User: The target is a GAF domain-containing protein from Bacillota.

Target sequence: MNTLLKQYRALIENESDIIAIMSNTSAFIYENMKNLNWAGFYIMKDGELILGPFQGKVACYRINLDRGVCGYCARNKESIIVDDVHKFQDHIACDSASNSELVVPVIKNEKLFAVIDIDSFEFANFSEDDKKFIERVAENFAEKL

Starting minibinder: RRRRYLDPEERYVAFMDYLYRNYGREVYYYKERGLLQSPEYRRIFRRAYREFRREHPDYFTER

In silico complex, binder last:
Amino acid sequence: MNTLLKQYRALIENESDIIAIMSNTSAFIYENMKNLNWAGFYIMKDGELILGPFQGKVACYRINLDRGVCGYCARNKESIIVDDVHKFQDHIACDSASNSELVVPVIKNEKLFAVIDIDSFEFANFSEDDKKFIERVAENFAEKL
Amino acid sequence: RRRRYLDPEERYVAFMDYLYRNYGREVYYYKERGLLQSPEYRRIFRRAYREFRREHPDYFTER
């Protein structure tokens, strides 16, 4: 964890373009966490979440704040681990191969900028340590905003 | 024998069968109460999945 965070900080340190940073953040997560089928951003725009840079298969362009694990995270500004996405109230099935999910908010100056959405084809793939790691990634990324 | 590996969607179906057979009372109890995100249910769910993986290692090995 600490070594990966040092690598992440070095990766984004000298770049200023937010789209480029989000793209490499998605790739970094996708490469370094186990059993993922998707990792990326949904960006808050005009009261809804819009697809940002990601790794994985095609996804929903827009997510309503009332729906899904991403909507829950955005509304509550709270990270969440879902061990079985099919049992989550209001789940949105953008990728039928996903079985578990971790979503972490990206907050700058008490305002939601985006969520980091991470999906796995395994059930119960994400630990509290994984959540904490992605929270630190989100904090480091938000410093670039 | 030739259907040992299961893709994620097939594993979902197989695991749900395992879960309801062995933990159906717990799933029903927590689902009706809106508690599927509770620490208590998550411990049961994770235990069930560990058992399922141990009983069916070939479901998870692509060959």
């Amino acid at each position: 964890m600490n070594t990966l965070l040092k690598q992440y900080r070095a990766l984004i340190e000298n770049e200023s373009d937010i789209i480029a940073i989000m793209s490499n953040t998605s790739a970094f997560i996708y490469e370094n966490m186990k059993n993922l089928n998707w990792a990326g951003f949904y960006i808050m725009k005009d009261g809804e979440l819009i697809l940002g840079p990601f790794q994985g298969k095609v996804a929903c362009y827009r997510i309503n704040l009332d729906r899904g694990v991403c909507g829950y995270c955005a509304r509550n500004k709270e990270s969440i681990i879902v061990d079985d996405v099919h049992k989550f109230q209001d789940h949105i099935a953008c990728d039928s191969a996903s079985n578990s999910e971790l979503v972490v908010p990206v907050i700058k100056n008490e305002k939601l900028f985006a969520v980091i959405d991470i999906d796995s084809f395994e059930f119960a793939n994400f630990s509290e340590d994984d959540k904490k790691f992605i929270e630190r990634v989100a904090e480091n990324f938000a410093e670039k905003l | 024998r030739r259907r040992r590996y299961l893709d994620p969607e097939e594993r979902y179906v197989a695991f749900m069968d395992y879960l309801y057979r062995n933990y159906g009372r717990e799933v029903y109890y927590y689902k009706e109460r809106g508690l599927l995100q509770s620490p208590e249910y998550r411990r049961i769910f994770r235990r069930a999945y560990r058992e399922f993986r141990r009983e069916h290692p070939d479901y998870f090995t692509e060959r």

All structures and binding effects discussed here come from computation rather than measurement.

What happens with the binder changes K31->E and L36->F? K31 has no lasting contact with the target, while L36 rests against target K87.

Expert: The mutant is a better predicted binder and becomes the template. E31 forms a salt bridge with target K87, which also lies against F36 and gains a hydrogen bond from binder Y20. Binder P8, R11 and M16 lose contacts. Placing an acid beside the target's lysine plausibly helps, though neither change is tested alone.

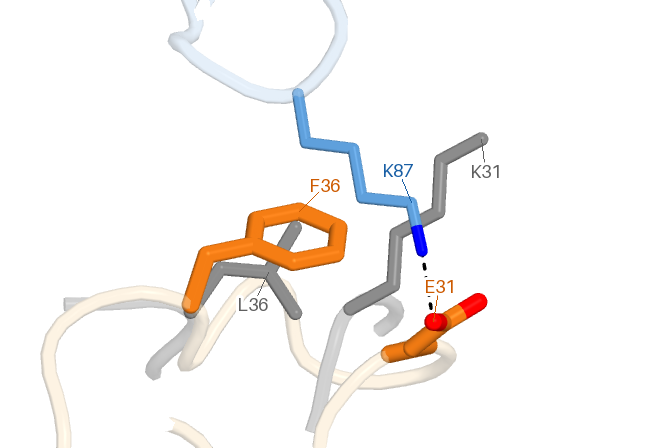
L36->F and K31->E near target K87, with old side chains in gray, new ones in orange and target residues in blue. In every panel, a dashed line is a polar contact in that particular model; some don't hold up in repeat predictions, and the text doesn't count them.

User: What about Q37->E with Y41->R? Q37 hydrogen-bonds to the backbone of target I81, and Y41 to target K87.

Expert: The modelled interface deteriorates sharply, and the binder has no reliable placement. Glutamate cannot donate a hydrogen bond as glutamine can, and arginine would bring positive charge near the target's lysine. Either could be responsible.

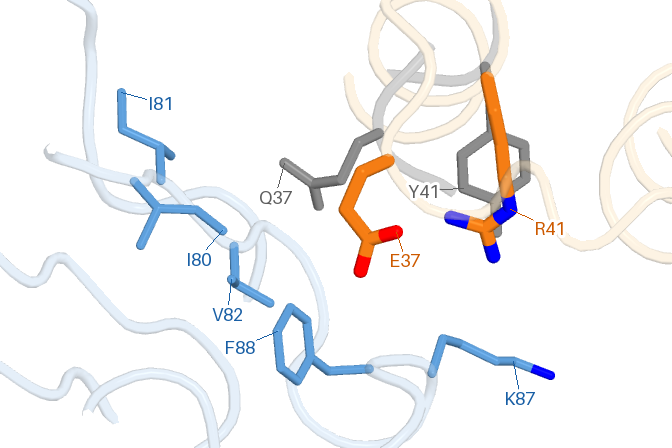
Q37->E and Y41->R with target I80, I81, V82, K87 and F88.

User: Next come R46->I and F60->Y. R46 lies against target D83 and A124, forms a salt bridge with D83 and hydrogen-bonds to the target backbone at F126. F60 only grazes target E122.

Expert: This is a poorer predicted binder than the template. I46 just brushes target D83 and A124, and Y60 makes no stable contact. Binder Y12 and M16 gain contacts, but these probably cannot replace the arginine's charge pairing and backbone bond.

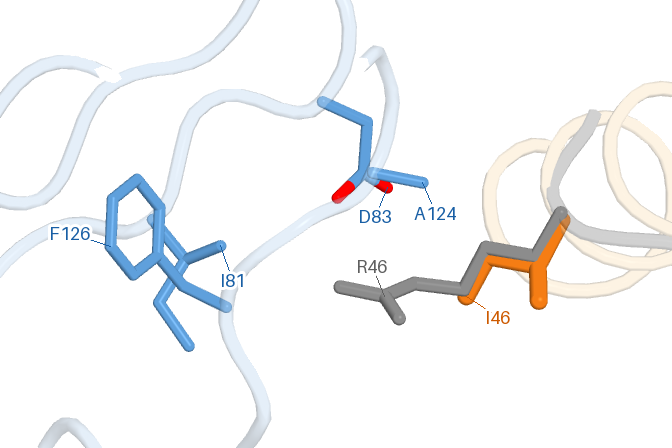
R46->I with target I81, D83, A124 and F126.

User: And M16->I with R42->F? M16 lightly touches target D84 and K87. R42 sits against target I81 and D83, with a salt bridge to D83.

Expert: The modelled interface deteriorates, and the binder shifts position. F42 lies against target D83, D84 and A124, while I16 has no steady partner. Despite new contacts from binder Y12 and R46, the links from Y20, E31 and F36 to target K87 disappear. A neutral ring likely suits this acidic patch less well than arginine.

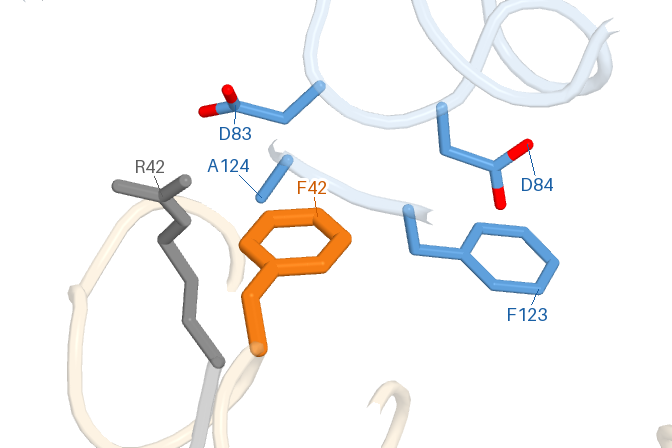
R42->F with target D83, D84, F123 and A124, the old binder overlaid on the new pose.

User: How do E31->L and R53->M fare? Both old residues make salt bridges, E31 with target K87 and R53 with target E122.

Expert: The mutant is a far poorer predicted binder, with no dependable pose. Trading two charge pairs for hydrophobic side chains may be the cause. The starting design docks without an acid at 31, so that loss alone is an unlikely explanation.

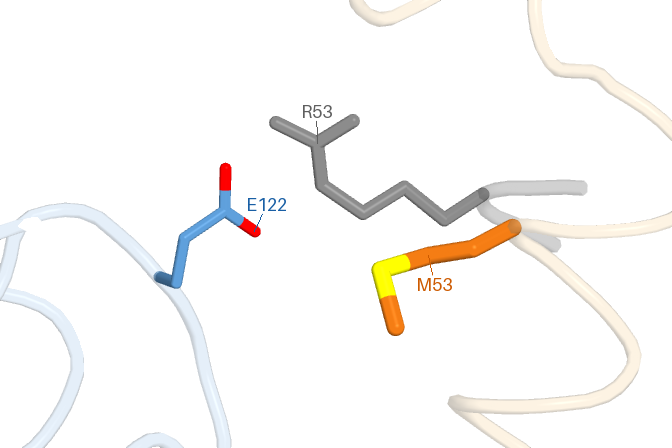
R53->M with target E122.

User: Consider Y12->W and M16->D. Y12 nestles against target H86 and F123, and M16 skims target D84 and K87.

Expert: The modelled interface improves, making this the new template. W12 keeps both of the tyrosine's partners, and D16 just reaches target K87. Binder P8 now touches target F121 and uses its backbone to hydrogen-bond to target N99, while binder R11 regains a salt bridge with target E122. The larger ring may seat the first helix better, although D16 could contribute.

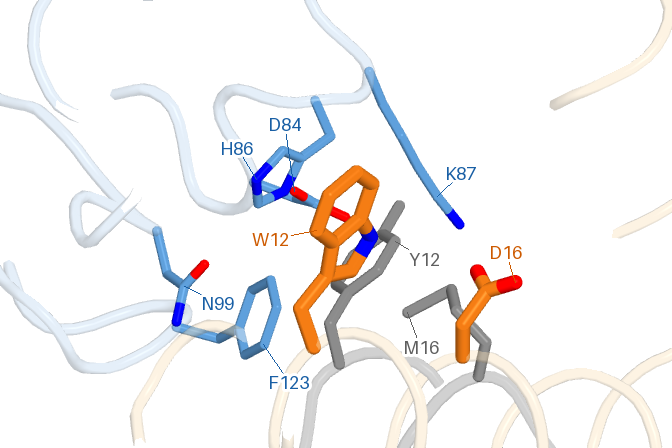
Y12->W and M16->D with target D84, H86, K87, N99 and F123.

User: What if P8->R, W12->Y, E31->D and Q37->Y come together? On the target, P8 contacts A97, F121 and N99, W12 lies on H86 and F123, E31 pairs with K87, and Q37 bonds to the I81 backbone.

Expert: Predicted binding is much poorer, and no convincing pose emerges. Earlier templates dock with Y12, so suspicion falls more on the other changes, such as replacing the compact proline or the hydrogen-bonding glutamine.

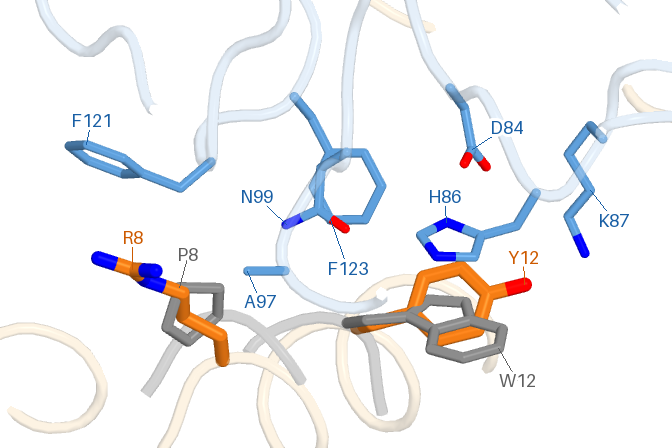
P8->R and W12->Y with target D84, H86, K87, A97, N99, F121 and F123.

User: How about Q37->L and Y49->F? Q37 has its bond to the target I81 backbone. Y49 hydrogen-bonds to target E122 and leans on target F123.

Expert: The modelled interface deteriorates severely, leaving the binder's position uncertain. Both changes keep roughly the same size but remove a polar group, which suggests that at least one of these hydrogen bonds matters.

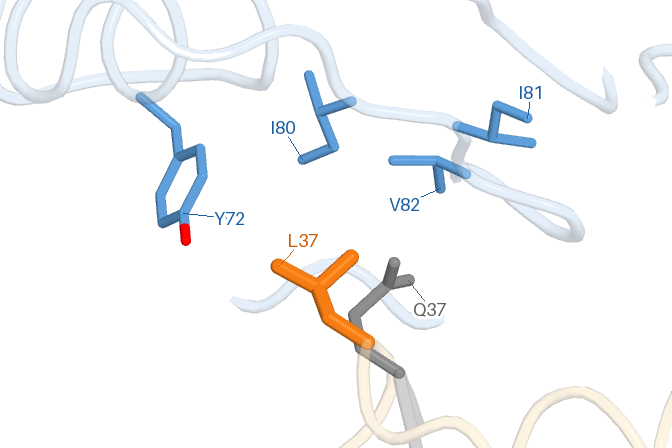
Q37->L with target Y72, I80, I81 and V82.

User: What do E9->P and R11->K do? E9 touches and hydrogen-bonds to target S96, and R11 has a salt bridge with target E122.

Expert: They give a far poorer predicted binder in a shifted pose. Neither new residue holds a contact. Binder P8 loses target N99 and F121, and binder R42 no longer rests against target D83. Proline cannot make the glutamate's hydrogen bond and may distort the start of the helix, while lysine has less reach than arginine.

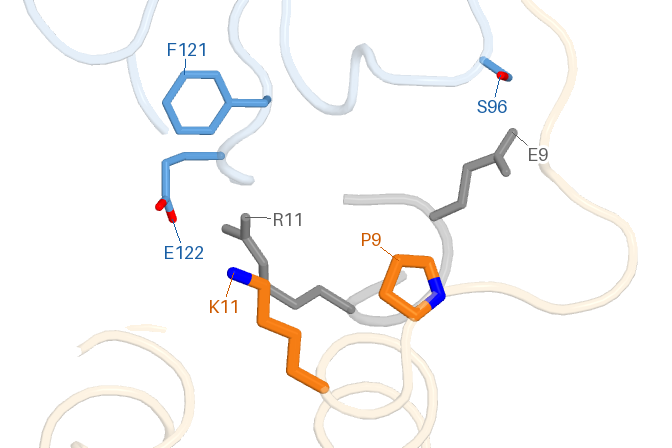
R11->K and E9->P with target S96, F121 and E122.

User: Take E9->L with R42->E. E9 bonds to target S96, while R42 lies along target I81 and forms salt bridges with target D83 and E128.

Expert: Here the modelled interface deteriorates greatly, with no trustworthy pose. Reversing the charge at 42 would put an acid beside two target acids, so repulsion is a likely cause. Leucine also gives up the hydrogen bond at 9.

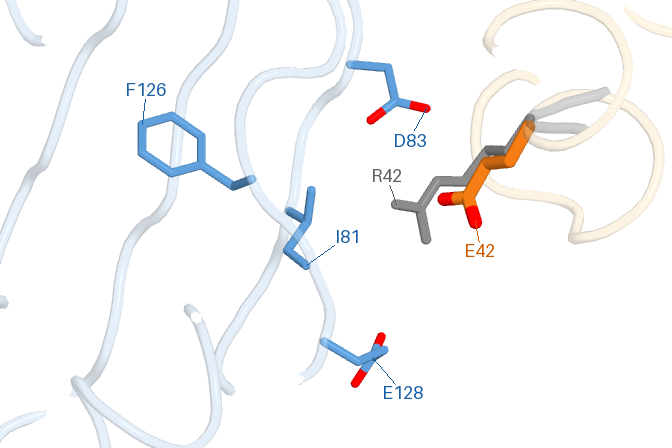
R42->E with target I81, D83, F126 and E128.

User: And F15->R with Y41->L? F15 sits against target F123, and Y41 hydrogen-bonds to target K87.

Expert: The result is a much poorer predicted binder that cannot be placed with confidence. Arginine would bring a charge into an aromatic contact, and leucine has no hydroxyl for the lysine. Their separate effects are unknown.

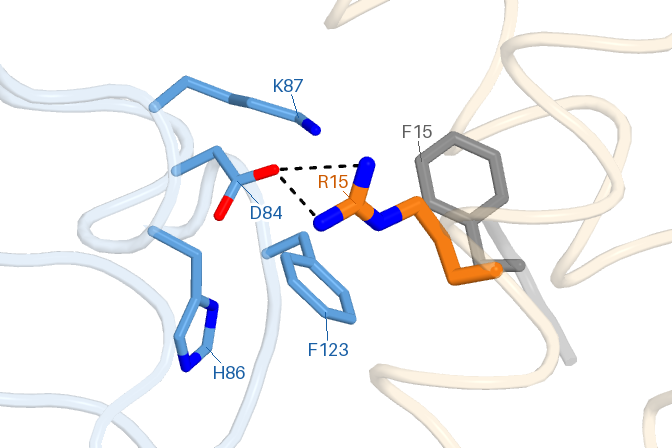
F15->R with target D84, H86, K87 and F123.

User: What follows from D16->E, E31->T, F36->Y and Y49->S? D16 grazes target K87, E31 pairs with it and F36 rests on it. Y49 contacts target E122 and F123.

Expert: The modelled interface deteriorates badly. E16 forms a salt bridge with target K87 but also nears the like-charged target D84. T31 loses contact, Y36 stays on K87, and S49 touches target F123 without bonding to E122. Binder Y20 and Y41 lose their hydrogen bonds to K87 as well. These polar losses may outweigh new contacts from binder W12 and F52.

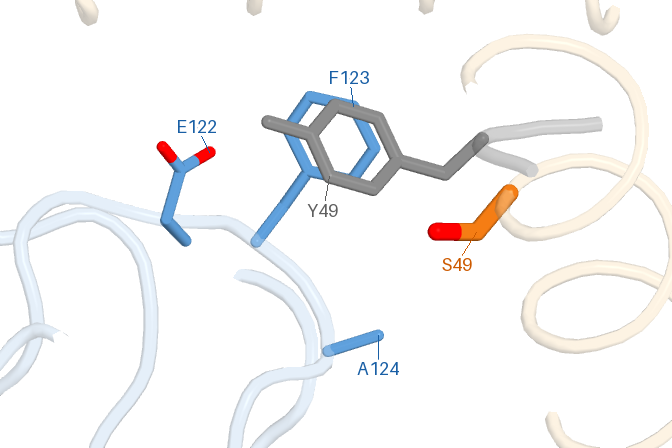
Y49->S with target E122, F123 and A124.

User: Suppose the second helix takes F45->W, R46->M, Y49->V and R53->K. On the target, F45 covers D83, D84, F123 and A124, R46 engages D83, A124 and F126, Y49 meets E122 and F123, and R53 pairs with E122.

Expert: That makes a far poorer predicted binder, without a credible pose. Much of this helix's binding face is altered at once. Crowding by tryptophan and the loss of polar bonds at 46 and 49 are all possible causes.

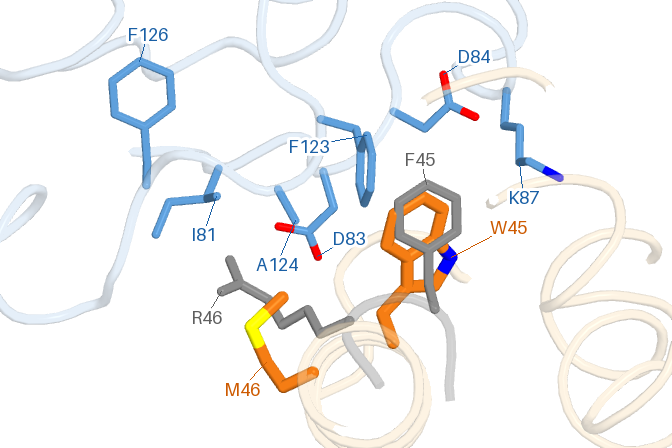
F45->W and R46->M with target I81, D83, D84, K87, F123, A124 and F126.

User: What about F36->Y and Q37->K? F36 lies on target K87, and Q37 bonds to the target I81 backbone.

Expert: The modelled interface deteriorates by a wide margin. Y36 still meets target K87, but K37 hydrogen-bonds to target Y72 instead of I81. Binder R42 loses close contact with target I81 and D83, and binder Y41 loses its bond to K87. Glutamine may therefore help position the neighboring helix.

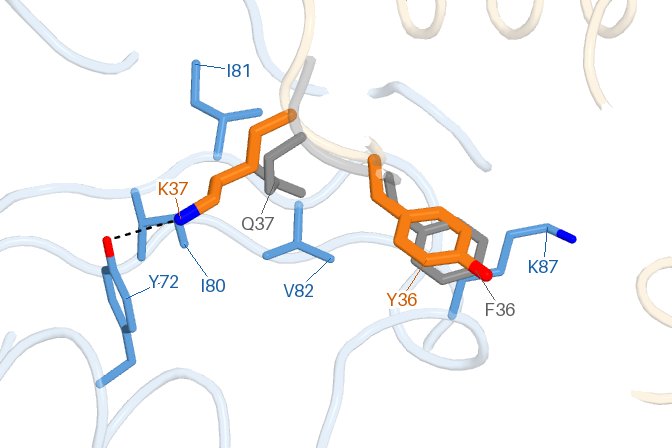
Q37->K and F36->Y with target Y72, I80, I81, V82 and K87.

User: How does a mutant with R1->Q, R3->E, Y18->W and R53->K do? Of the old residues, only R53 has a steady target contact, its salt bridge with E122.

Expert: It is a better predicted binder and takes over as the template. Q1, E3 and W18 make no stable contacts, and K53 only brushes target E122. Binder Y20, E31 and Y41 lose polar bonds to target K87, though Y20 now rests against it, and binder D16 approaches target D84. The contacts do not explain the gain, but they suggest those lost bonds are dispensable.

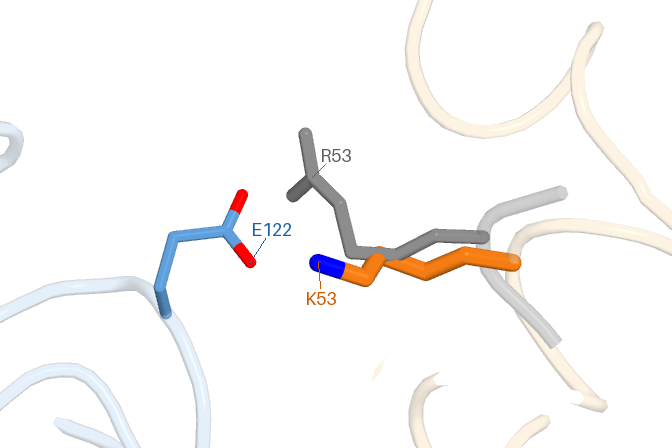
R53->K with target E122.

User: And F36->L with E62->K? F36 touches target K87, while E62 has no regular partner on the target.

Expert: The modelled interface improves, and both changes join the template. L36, the starting residue, still lies against target K87, and K62 makes no lasting contact. Binder W12 loses a hydrogen bond to target H86. Nothing in these contacts accounts for the improvement, although position 36 evidently need not be aromatic.

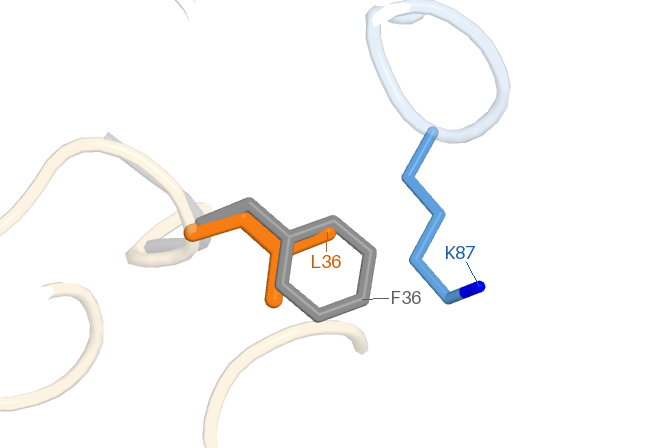
F36->L with target K87.

User: What comes of E9->R, F15->W, Q37->N and Y49->R? On the target, E9 bonds to S96, F15 lies on F123, Q37 bonds to the I81 backbone, and Y49 contacts E122 and F123.

Expert: This mutant is a much poorer predicted binder and finds no reliable pose. Asparagine may be too short to reach the target backbone, and the other changes alter charge or bulk at established contacts. No single one can be blamed.

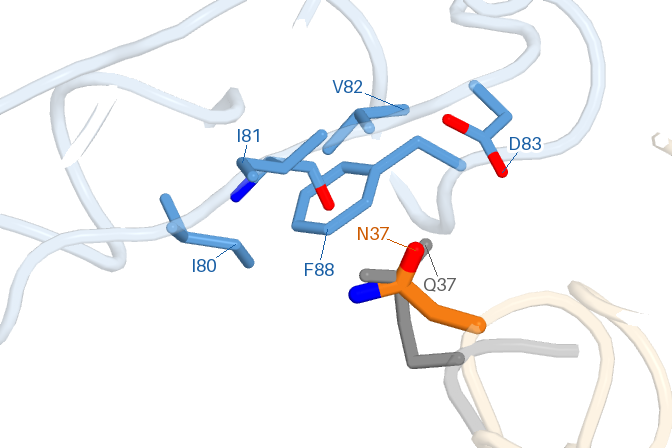
Q37->N with target I80, I81, V82, D83 and F88.

User: How about F15->I and V27->F? F15 rests on target F123, and V27 makes glancing contact with target K87.

Expert: The modelled interface deteriorates steeply. I15 still touches target F123, but F27 has no steady contact and binder Y20 loses target K87. Added contacts from binder Y49 and K53 to target E122 do not compensate. Isoleucine may fit the target's ring less well, or the bulky F27 may displace Y20.

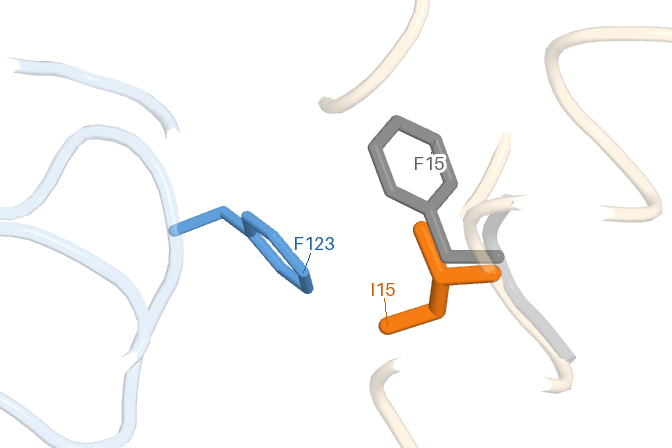
F15->I with target F123.

User: What happens with W12->Y and Y49->W? W12 lies against target H86 and F123. Y49 also touches F123 and hydrogen-bonds to target E122.

Expert: The mutant is a poorer predicted binder, so the template stays. Y12 keeps both partners, and W49 keeps its own while adding a hydrogen bond to the target F123 backbone. However, binder P8 loses target A97 and binder E9 loses its bond to target S96. This fits the inference that W12 helps seat the first helix, although the change at 49 could also matter.

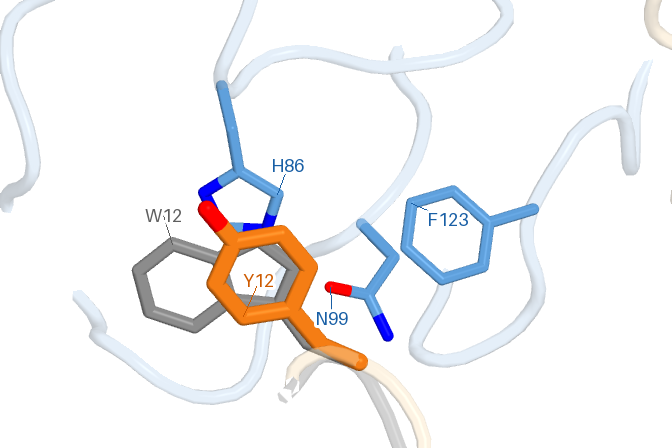
W12->Y with target H86, N99 and F123.

User: Which design is best overall?

Expert: It is the template that follows F36->L and E62->K, a far better predicted binder than the start, with a confidently modelled interface. It carries R1->Q, R3->E, Y12->W, M16->D, Y18->W, K31->E, R53->K and E62->K, with position 36 back at leucine.

Final minibinder: QRERYLDPEERWVAFDDWLYRNYGREVYYYEERGLLQSPEYRRIFRRAYREFKREHPDYFTKR

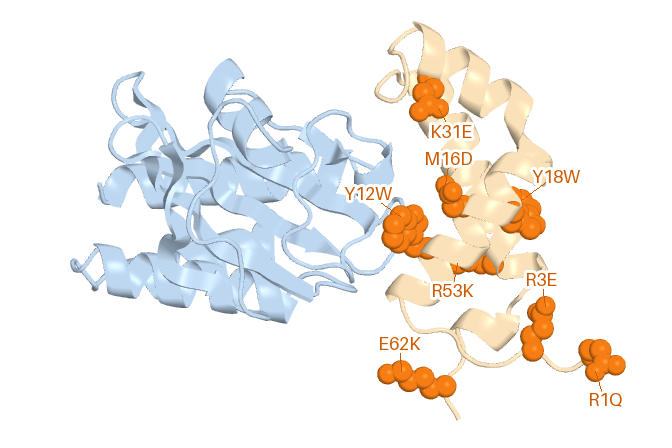
The whole final complex, with the target in pale blue, the binder in pale orange and side chains that differ from the start as orange spheres.

User: What does this target want from a binder?

Expert: Since the changes come in groups, preferences at single positions are inferences. The predictions favor aromatic rings around target F123, from binder W12, F15, F45 and Y49. W12 also covers target H86, and Y49 donates a hydrogen bond to target E122. They also favor arginines at binder 42 and 46, both facing target D83, with R42 reaching target E128 too.

Smaller contacts appear to hold the edges. Binder Q37 bonds to the target I81 backbone, and every mutant replacing it is a far poorer predicted binder. A compact P8 fits by target A97, N99 and F121, and E9 bonds to target S96. Target K87 accepts varied partners, ending with binder Y20 and L36 against it and a salt bridge from D16, despite that acid's closeness to target D84.

The predictions argue against acidic or hydrophobic replacements for the two arginines, charged or smaller side chains in the aromatic cluster, and changes that give up the hydrogen bonds at binder 9, 37 and 49.